Ranking variants of a nanobody against XerD

The target is the site-specific recombinase XerD from Bacillota.

Target sequence: MFRQLVLDSGKARNYAIVTVLAYGGLRISETLNLKMTDINLVSREILIVDGKGDKSRTVFMGEKVKIALQSWLRERKEKEIDCEFLFPSNRNKRLDRTVVNRLFNTYSAKIGKDITPHDLRHFFCSNAIEKGMSIHEVANQAGHSNIHTTLLYTNPTKKEMLEKMNRL

Starting nanobody, numbered sequentially along its chain: QLQLVETGGGLVKPGGSLRLSCVVSGFTYPYDAMAWVRQAPGKELEWVSSIFPKYDRTYYEDSVKGRFTISTDNAKNTLYLQMSSLKPEDTAVYYCAREDSTTGEFDYWGQGTQVTVSS

Modelled complex:
Amino acid sequence: MFRQLVLDSGKARNYAIVTVLAYGGLRISETLNLKMTDINLVSREILIVDGKGDKSRTVFMGEKVKIALQSWLRERKEKEIDCEFLFPSNRNKRLDRTVVNRLFNTYSAKIGKDITPHDLRHFFCSNAIEKGMSIHEVANQAGHSNIHTTLLYTNPTKKEMLEKMNRL
Amino acid sequence: QLQLVETGGGLVKPGGSLRLSCVVSGFTYPYDAMAWVRQAPGKELEWVSSIFPKYDRTYYEDSVKGRFTISTDNAKNTLYLQMSSLKPEDTAVYYCAREDSTTGEFDYWGQGTQVTVSS
Repeated sequence: MFRQLVLDSGKARNYAIVTVLAYGGLRISETLNLKMTDINLVSREILIVDGKGDKSRTVFMGEKVKIALQSWLRERKEKEIDCEFLFPSNRNKRLDRTVVNRLFNTYSAKIGKDITPHDLRHFFCSNAIEKGMSIHEVANQAGHSNIHTTLLYTNPTKKEMLEKMNRL
Repeated sequence: QLQLVETGGGLVKPGGSLRLSCVVSGFTYPYDAMAWVRQAPGKELEWVSSIFPKYDRTYYEDSVKGRFTISTDNAKNTLYLQMSSLKPEDTAVYYCAREDSTTGEFDYWGQGTQVTVSS
């Protein structure tokens, strides 16, 4: 729903950011720090480097993320944007978190529900577990150093638990 | 006009080393990548490695990781693939290609250079 609203706005950059959070599982800070050369559409890899550059992880993009990135990269090339950051500001600088917060507030107001970047990353974890990814796969993708963080997404509802117990 | 010319192929014994070169002219978009792609006889094209010359960011197919090294010499407009610990499975025609950073497709190709790994 939220992604579709962003898509319908015609803002390919914003749509790609939302898709990377919801289907890539990146933190918003990691997403905003991505450089053009940190993604490879051929290998489906995203290199995430911490703020000091001492530590990195390689994560993967699925088809939804790839398609959203291709759409943004095409617009970016057509507009001749020259910035090292994958998601630049309108002034071709690093996109600031406060700008992103205002963006999310604007879209949230249109749907009448408060959606944050953290909510999209939370959606990634829940959706990935539901779609059959292991706890370790989700922890690796999302960058959870403590597996207990990922375990928060494995608590079924009463309805889900009863359904599973009935299948035994 | 982007032109790509590969050299350095040949016959080498298993465990040996070889360095491929690709002279590049007309490379114009700083965020496009250069890549090596190979095709063994009767098989599909297989991506091997990419380098984004901006920041020297490199990517490797799993079967060559640790054995092959992609690099550039910007002063010579040349792309290299250093191959070591070569195996018979590495036998192929190796192409230098430009990877379009907006699509992830290879839109310009060299003519290829043959690498044969045989006893």

All structures and outcomes here are computed predictions, and none has been measured.

Ser101, in the binder's CDR3, only grazes the target's Leu41 and Leu73. Does Ser101Gly make the nanobody bind better? Yes, predicted binding goes up, and this candidate becomes the running best. Glycine grazes the same residues, so the contacts do not explain the gain.

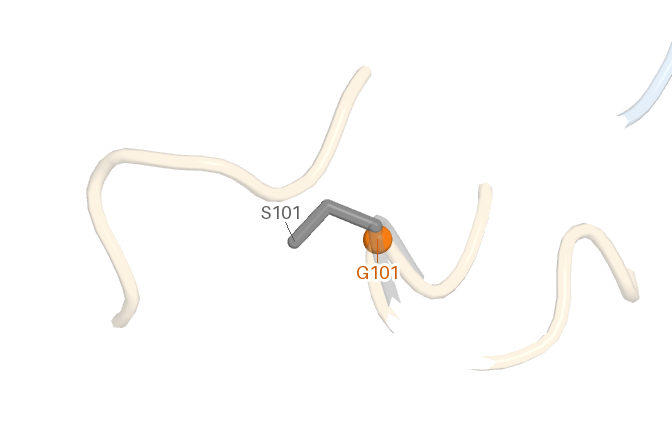
Ser101Gly, with the old side chain gray and the new residue orange; target residues, blue in close-ups, are too distant to be drawn here. Dashes in these pictures mark polar contacts in a single prediction; the text follows the consensus of the predictions, so the two can differ.

Further along CDR3, Gly104 lightly touches the target's Leu41 and Val42. Does Gly104Ala give better affinity than the running best has? No, predicted affinity is far poorer, and glycine stays. No reliable bound arrangement emerges. There may be no room for even a methyl group, or the loop may need a backbone shape that glycine adopts most easily.

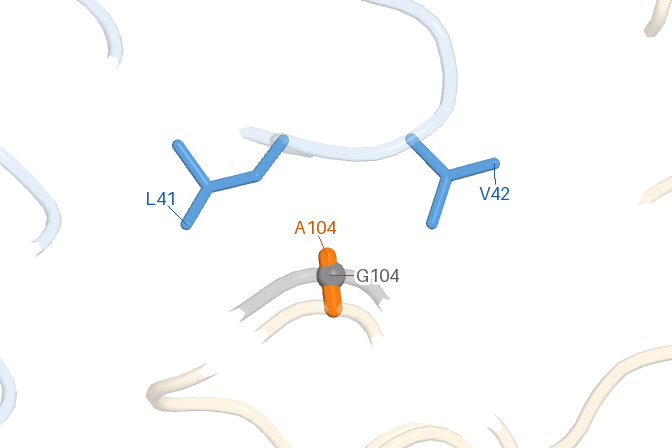
Gly104Ala beside the target's Leu41 and Val42.

Phe52, in CDR2, rests against the target's Thr37 and Asn40. What does Phe52Ile do to affinity? Computed affinity decreases sharply, so phenylalanine is kept. The candidate cannot be placed on the target with confidence. Both residues are hydrophobic, which suggests that the flat ring offers a fit that a shorter, branched side chain cannot.

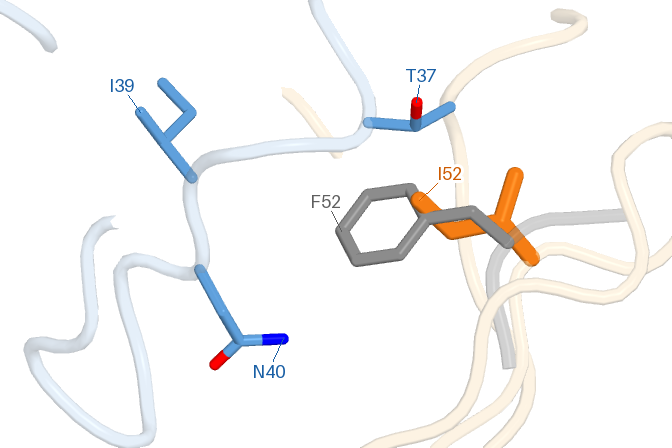
Phe52Ile with the target's Thr37, Ile39 and Asn40.

Back at the binder's Gly104, with its faint contact to the target's Leu41 and Val42, would Gly104Met strengthen the grip? No, the predicted grip is much weaker, and the substitution is dropped. Again there is no dependable pose. Since small alanine and long, flexible methionine both fare badly, the difficulty probably lies in having a side chain here at all.

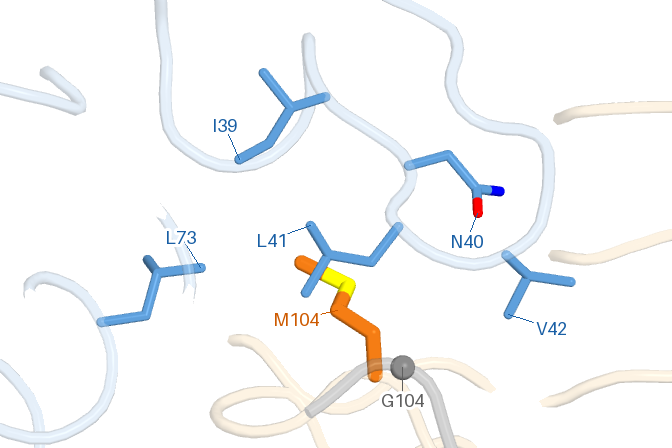
Gly104Met laid onto the earlier pose, with the target's Ile39, Asn40, Leu41, Val42 and Leu73.

Phe106, in CDR3, lies against the target's Val42. Is it true that Phe106Tyr would leave binding unaffected? No, binding is predicted to drop, and phenylalanine remains. Tyrosine still meets Val42, while elsewhere the binder's Tyr31 loses its hydrogen bond to the target's Asp82. The added hydroxyl may be poorly accommodated in a nonpolar contact, though the contacts do not settle the cause.

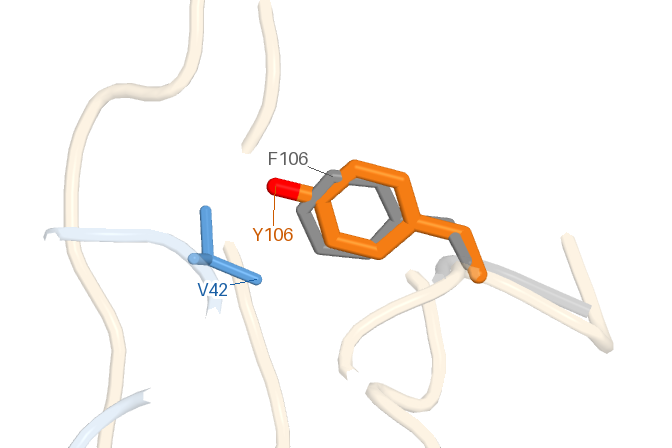
Phe106Tyr next to the target's Val42.

Pro30, in CDR1, has no lasting contact with the target. Does Pro30Lys improve binding? Yes, modelled binding goes up, and Lys30 joins Gly101 in the running best. The lysine forms a salt bridge with Asp82 in a target loop. The binder's Tyr31 loses its hydrogen bond to that aspartate, but the new charge pair seems to more than compensate.

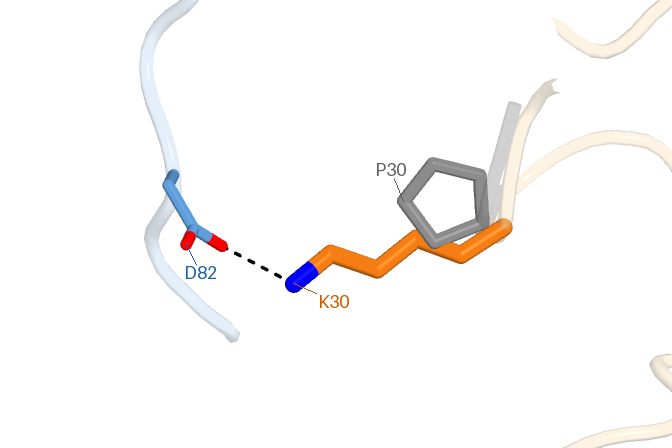
Pro30Lys with the target's Asp82.

Tyr59, in CDR2, hydrogen-bonds to the target's backbone at Thr37, Asp38 and Ile39 and leans on its Asn40 and Glu45. Does Tyr59Leu offer better affinity than the running best? No, expected affinity is far poorer, and tyrosine stays. No trustworthy pose is found. Leucine has neither a hydroxyl nor a ring, so it probably gives up both the backbone bonding and much of the packing.

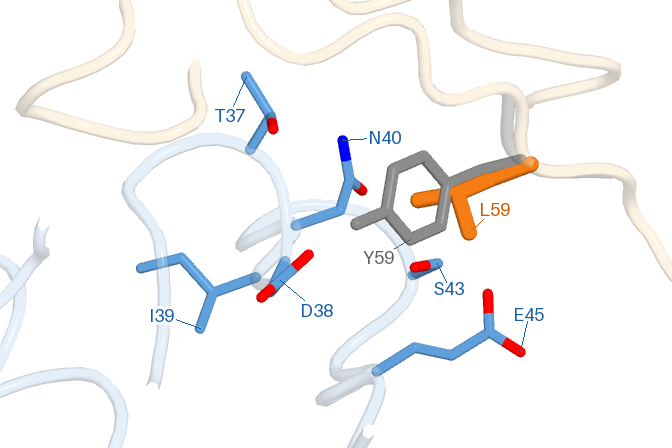
Tyr59Leu laid onto the earlier pose, with target residues including Thr37, Asp38, Asn40 and Glu45.

Nearby in CDR2, Arg57 forms a salt bridge with the target's Asp38, hydrogen-bonds to the backbone of Thr37, and packs against Thr37 and Leu47. How does Arg57Leu affect affinity? Predicted affinity decreases greatly, and arginine is retained. The bound arrangement becomes uncertain. A likely reason is that a purely hydrocarbon side chain leaves Asp38 and the neighboring backbone without a polar partner.

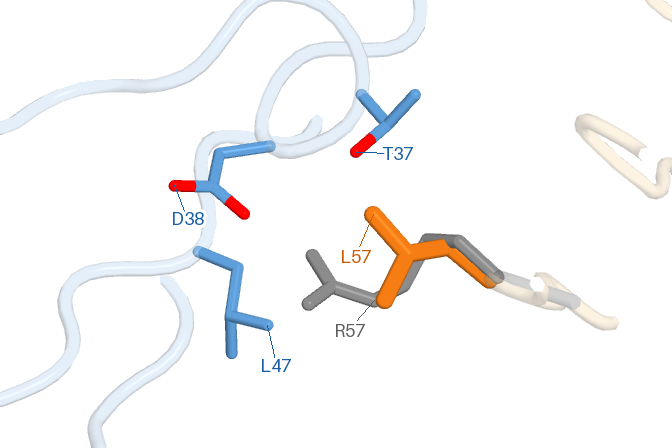
Arg57Leu laid onto the earlier pose, beside the target's Thr37, Asp38 and Leu47.

Tyr29, in CDR1, sits against Lys77 on a target helix. Would Tyr29Ser tighten the binder's hold? No, the modelled hold weakens greatly, so Tyr29 stays. Serine makes no consistent contact with the target. An aromatic ring can cover the long hydrocarbon stem of a lysine, whereas serine is presumably too short to reach it.

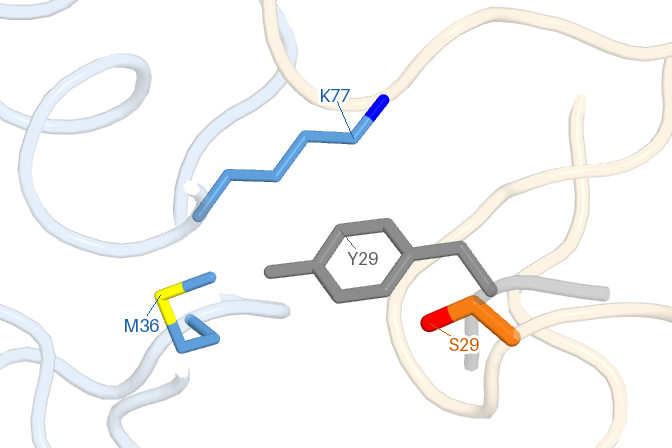
Tyr29Ser with the target's Met36 and Lys77.

The binder's Arg57 still pairs with the target's Asp38 and touches Thr37 and Leu47. Is it true that Arg57Glu would make no difference? No, predicted binding drops steeply, and the candidate is set aside. It has no convincing pose. Glutamate would bring a negative charge up to Asp38 and has no side-chain hydrogen to donate, so polarity alone appears insufficient here.

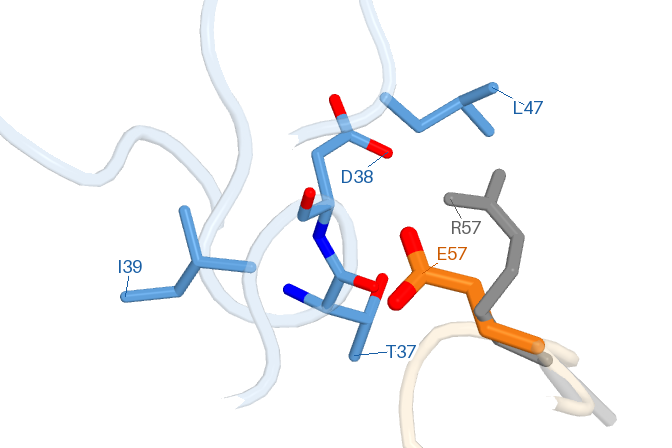
Arg57Glu laid onto the earlier pose, with the target's Thr37, Asp38, Ile39 and Leu47.

In the running best, Tyr31 of CDR1 packs against the target's Met36 and hydrogen-bonds to the backbone of its Cys83. Does Tyr31Gln make the nanobody bind better? No, it is predicted to bind worse, and tyrosine is kept. Glutamine finds no steady partner, and the binder sits differently on the target. The ring may help to locate this loop in a way that a flexible amide does not.

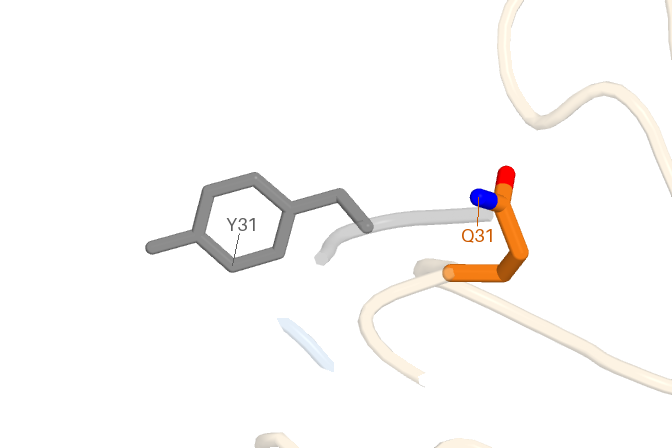
Tyr31Gln with the old binder laid onto the new pose, and no target residue near enough to draw.

The binder's Gly101 only brushes the target's Leu41 and Leu73. Does Gly101Tyr give higher affinity than the running best has? Yes, computed affinity is better, and Tyr101 is carried forward with Lys30. The ring packs against the target's Met36, Leu73 and Lys77, all in helices, and probably helps by burying their nonpolar surfaces. Elsewhere, the binder's Tyr31 gains contact with the target's Thr37, while the binder's Tyr29 no longer rests on Lys77.

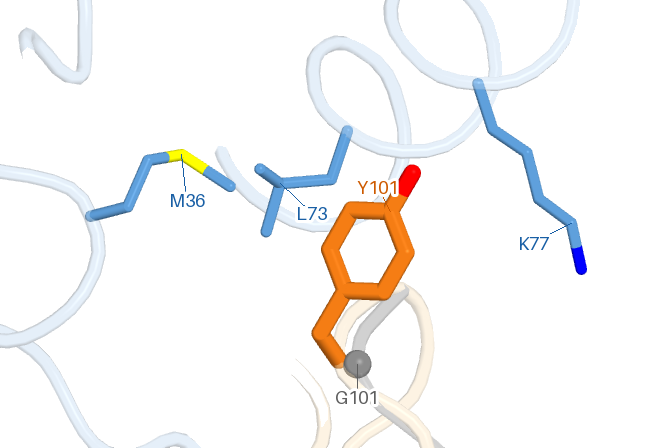
Gly101Tyr among the target's Met36, Leu73 and Lys77.

The binder's Tyr59 now bonds to the backbone of the target's Thr37 and lies against Asn40 and Glu45. What is the effect of Tyr59Arg on affinity? Predicted affinity falls a long way, and tyrosine remains. The complex cannot be modelled with confidence. Arginine can donate hydrogen bonds, yet it fares badly as leucine does, suggesting that this site prefers a rigid ring carrying a well-placed hydroxyl.

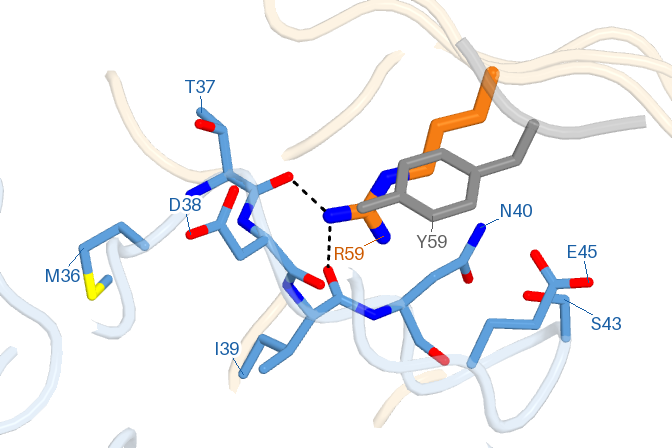
Tyr59Arg with target residues including Thr37, Asp38, Asn40 and Glu45.

The binder's Tyr31 now rests on the target's Met36 and Thr37. Would Tyr31Met strengthen the grip? No, the grip is expected to be far weaker, so the running best is unchanged. No reliable pose results. With both polar glutamine and nonpolar methionine falling short, the shape of tyrosine seems to matter more than hydrophobicity alone.

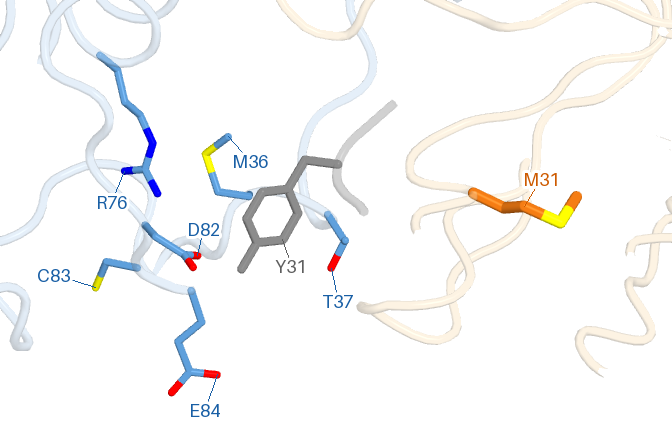
Tyr31Met laid onto the earlier pose, with target residues including Met36, Thr37, Asp82 and Cys83.

The binder's Lys30 is paired with the target's Asp82. Is it true that, with Tyr101 in place, Lys30Pro would leave binding unaffected? No, computed binding drops sharply, and lysine stays. Proline makes no lasting target contact, and the binder's Tyr31 loses its packing against the target's Thr37. The comparison favors lysine in both directions, plausibly through the salt bridge, although proline's constraint on the loop may also contribute.

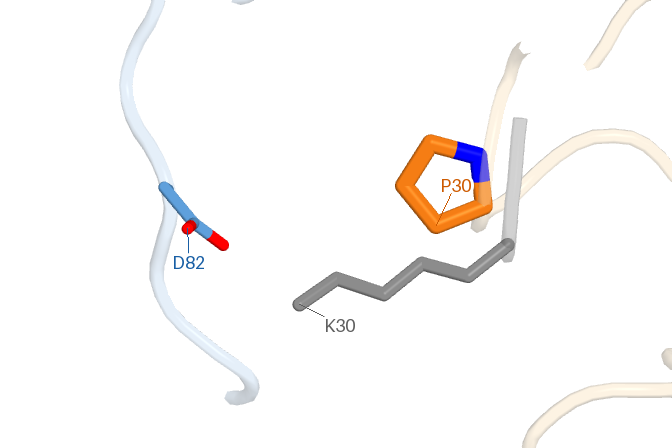
Lys30Pro with the target's Asp82.

In this running best, Arg57 packs against the target's Thr37 and Leu47 and keeps its salt bridge to Asp38. Does Arg57Leu give better affinity in this setting? No, predicted affinity is again far poorer, and arginine is kept. The pose is once more uncertain. The packing added by Tyr101 apparently cannot make up for leaving Asp38 without a polar partner.

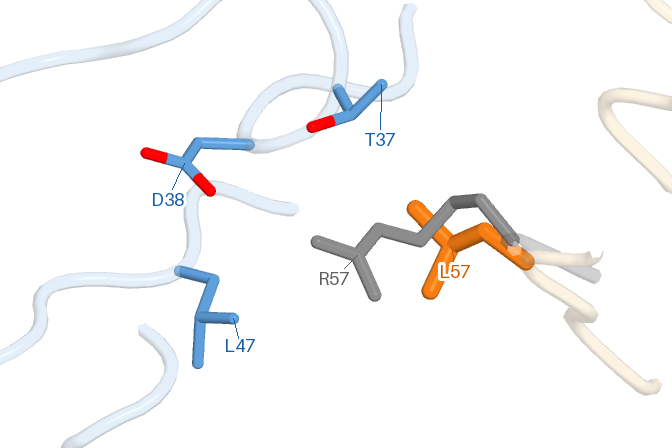
Arg57Leu with the target's Thr37, Asp38 and Leu47.

Starting from those same contacts with the target's Thr37, Asp38 and Leu47, how does Arg57Asn change the binder's affinity? There is no discernible effect on predicted affinity, and the running best keeps arginine. Asparagine hydrogen-bonds to Asp38 and to the backbone of Thr37 and packs against Thr37, while the binder's Tyr59 picks up contact with Leu47. A positive charge therefore seems dispensable. What arginine and asparagine share, and leucine and glutamate lack, is a side chain that donates hydrogen bonds.

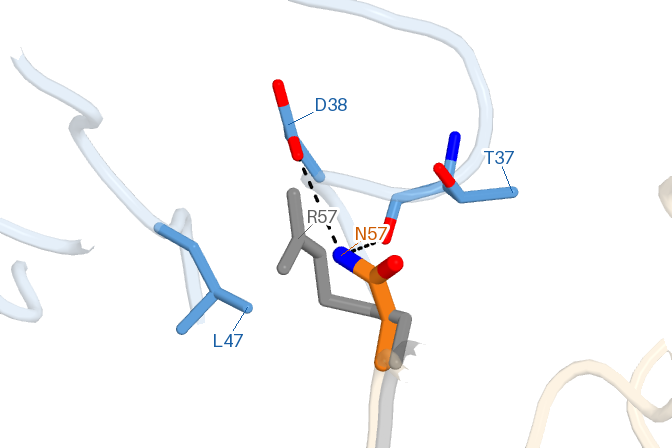
Arg57Asn with the target's Thr37, Asp38 and Leu47.

The best candidate overall differs from the start by Pro30Lys and Ser101Tyr. It ranks far above the start in predicted binding, and its interface is modelled with confidence.

Final sequence: QLQLVETGGGLVKPGGSLRLSCVVSGFTYKYDAMAWVRQAPGKELEWVSSIFPKYDRTYYEDSVKGRFTISTDNAKNTLYLQMSSLKPEDTAVYYCAREDYTTGEFDYWGQGTQVTVSS

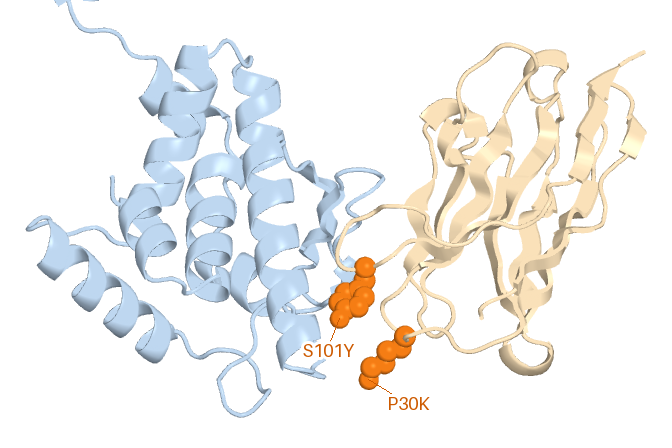
The whole final complex, with the target pale blue, the binder pale orange, and the side chains from Pro30Lys and Ser101Tyr as orange spheres.

What, then, does XerD want from a binder? Along the target's stretch from Met36 to Leu47, the predictions favor aromatic binder residues: Tyr31 on Met36 and Thr37, Phe52 on Thr37, Tyr59 bonding to the Thr37 backbone, and Phe106 on Val42. They favor a hydrogen-bond donor at binder position 57 facing Asp38, either arginine or asparagine. They also favor lysine at position 30 to pair with Asp82, tyrosine at 101 to cover Met36, Leu73 and Lys77, and glycine at 104. The binder's Trp47, Tyr55, Glu99, Thr102 and Thr103 contact the target too, but no candidate tests their preferences.

The predictions argue against replacing the rings at binder positions 31, 52 and 59 with nonaromatic chains, placing leucine or an acid at 57, returning proline to 30, adding a hydroxyl at 106, or adding a side chain at 104. Shortening Tyr29 to serine is also disfavored, though that comparison comes before Tyr101 takes over the contact with the target's Lys77.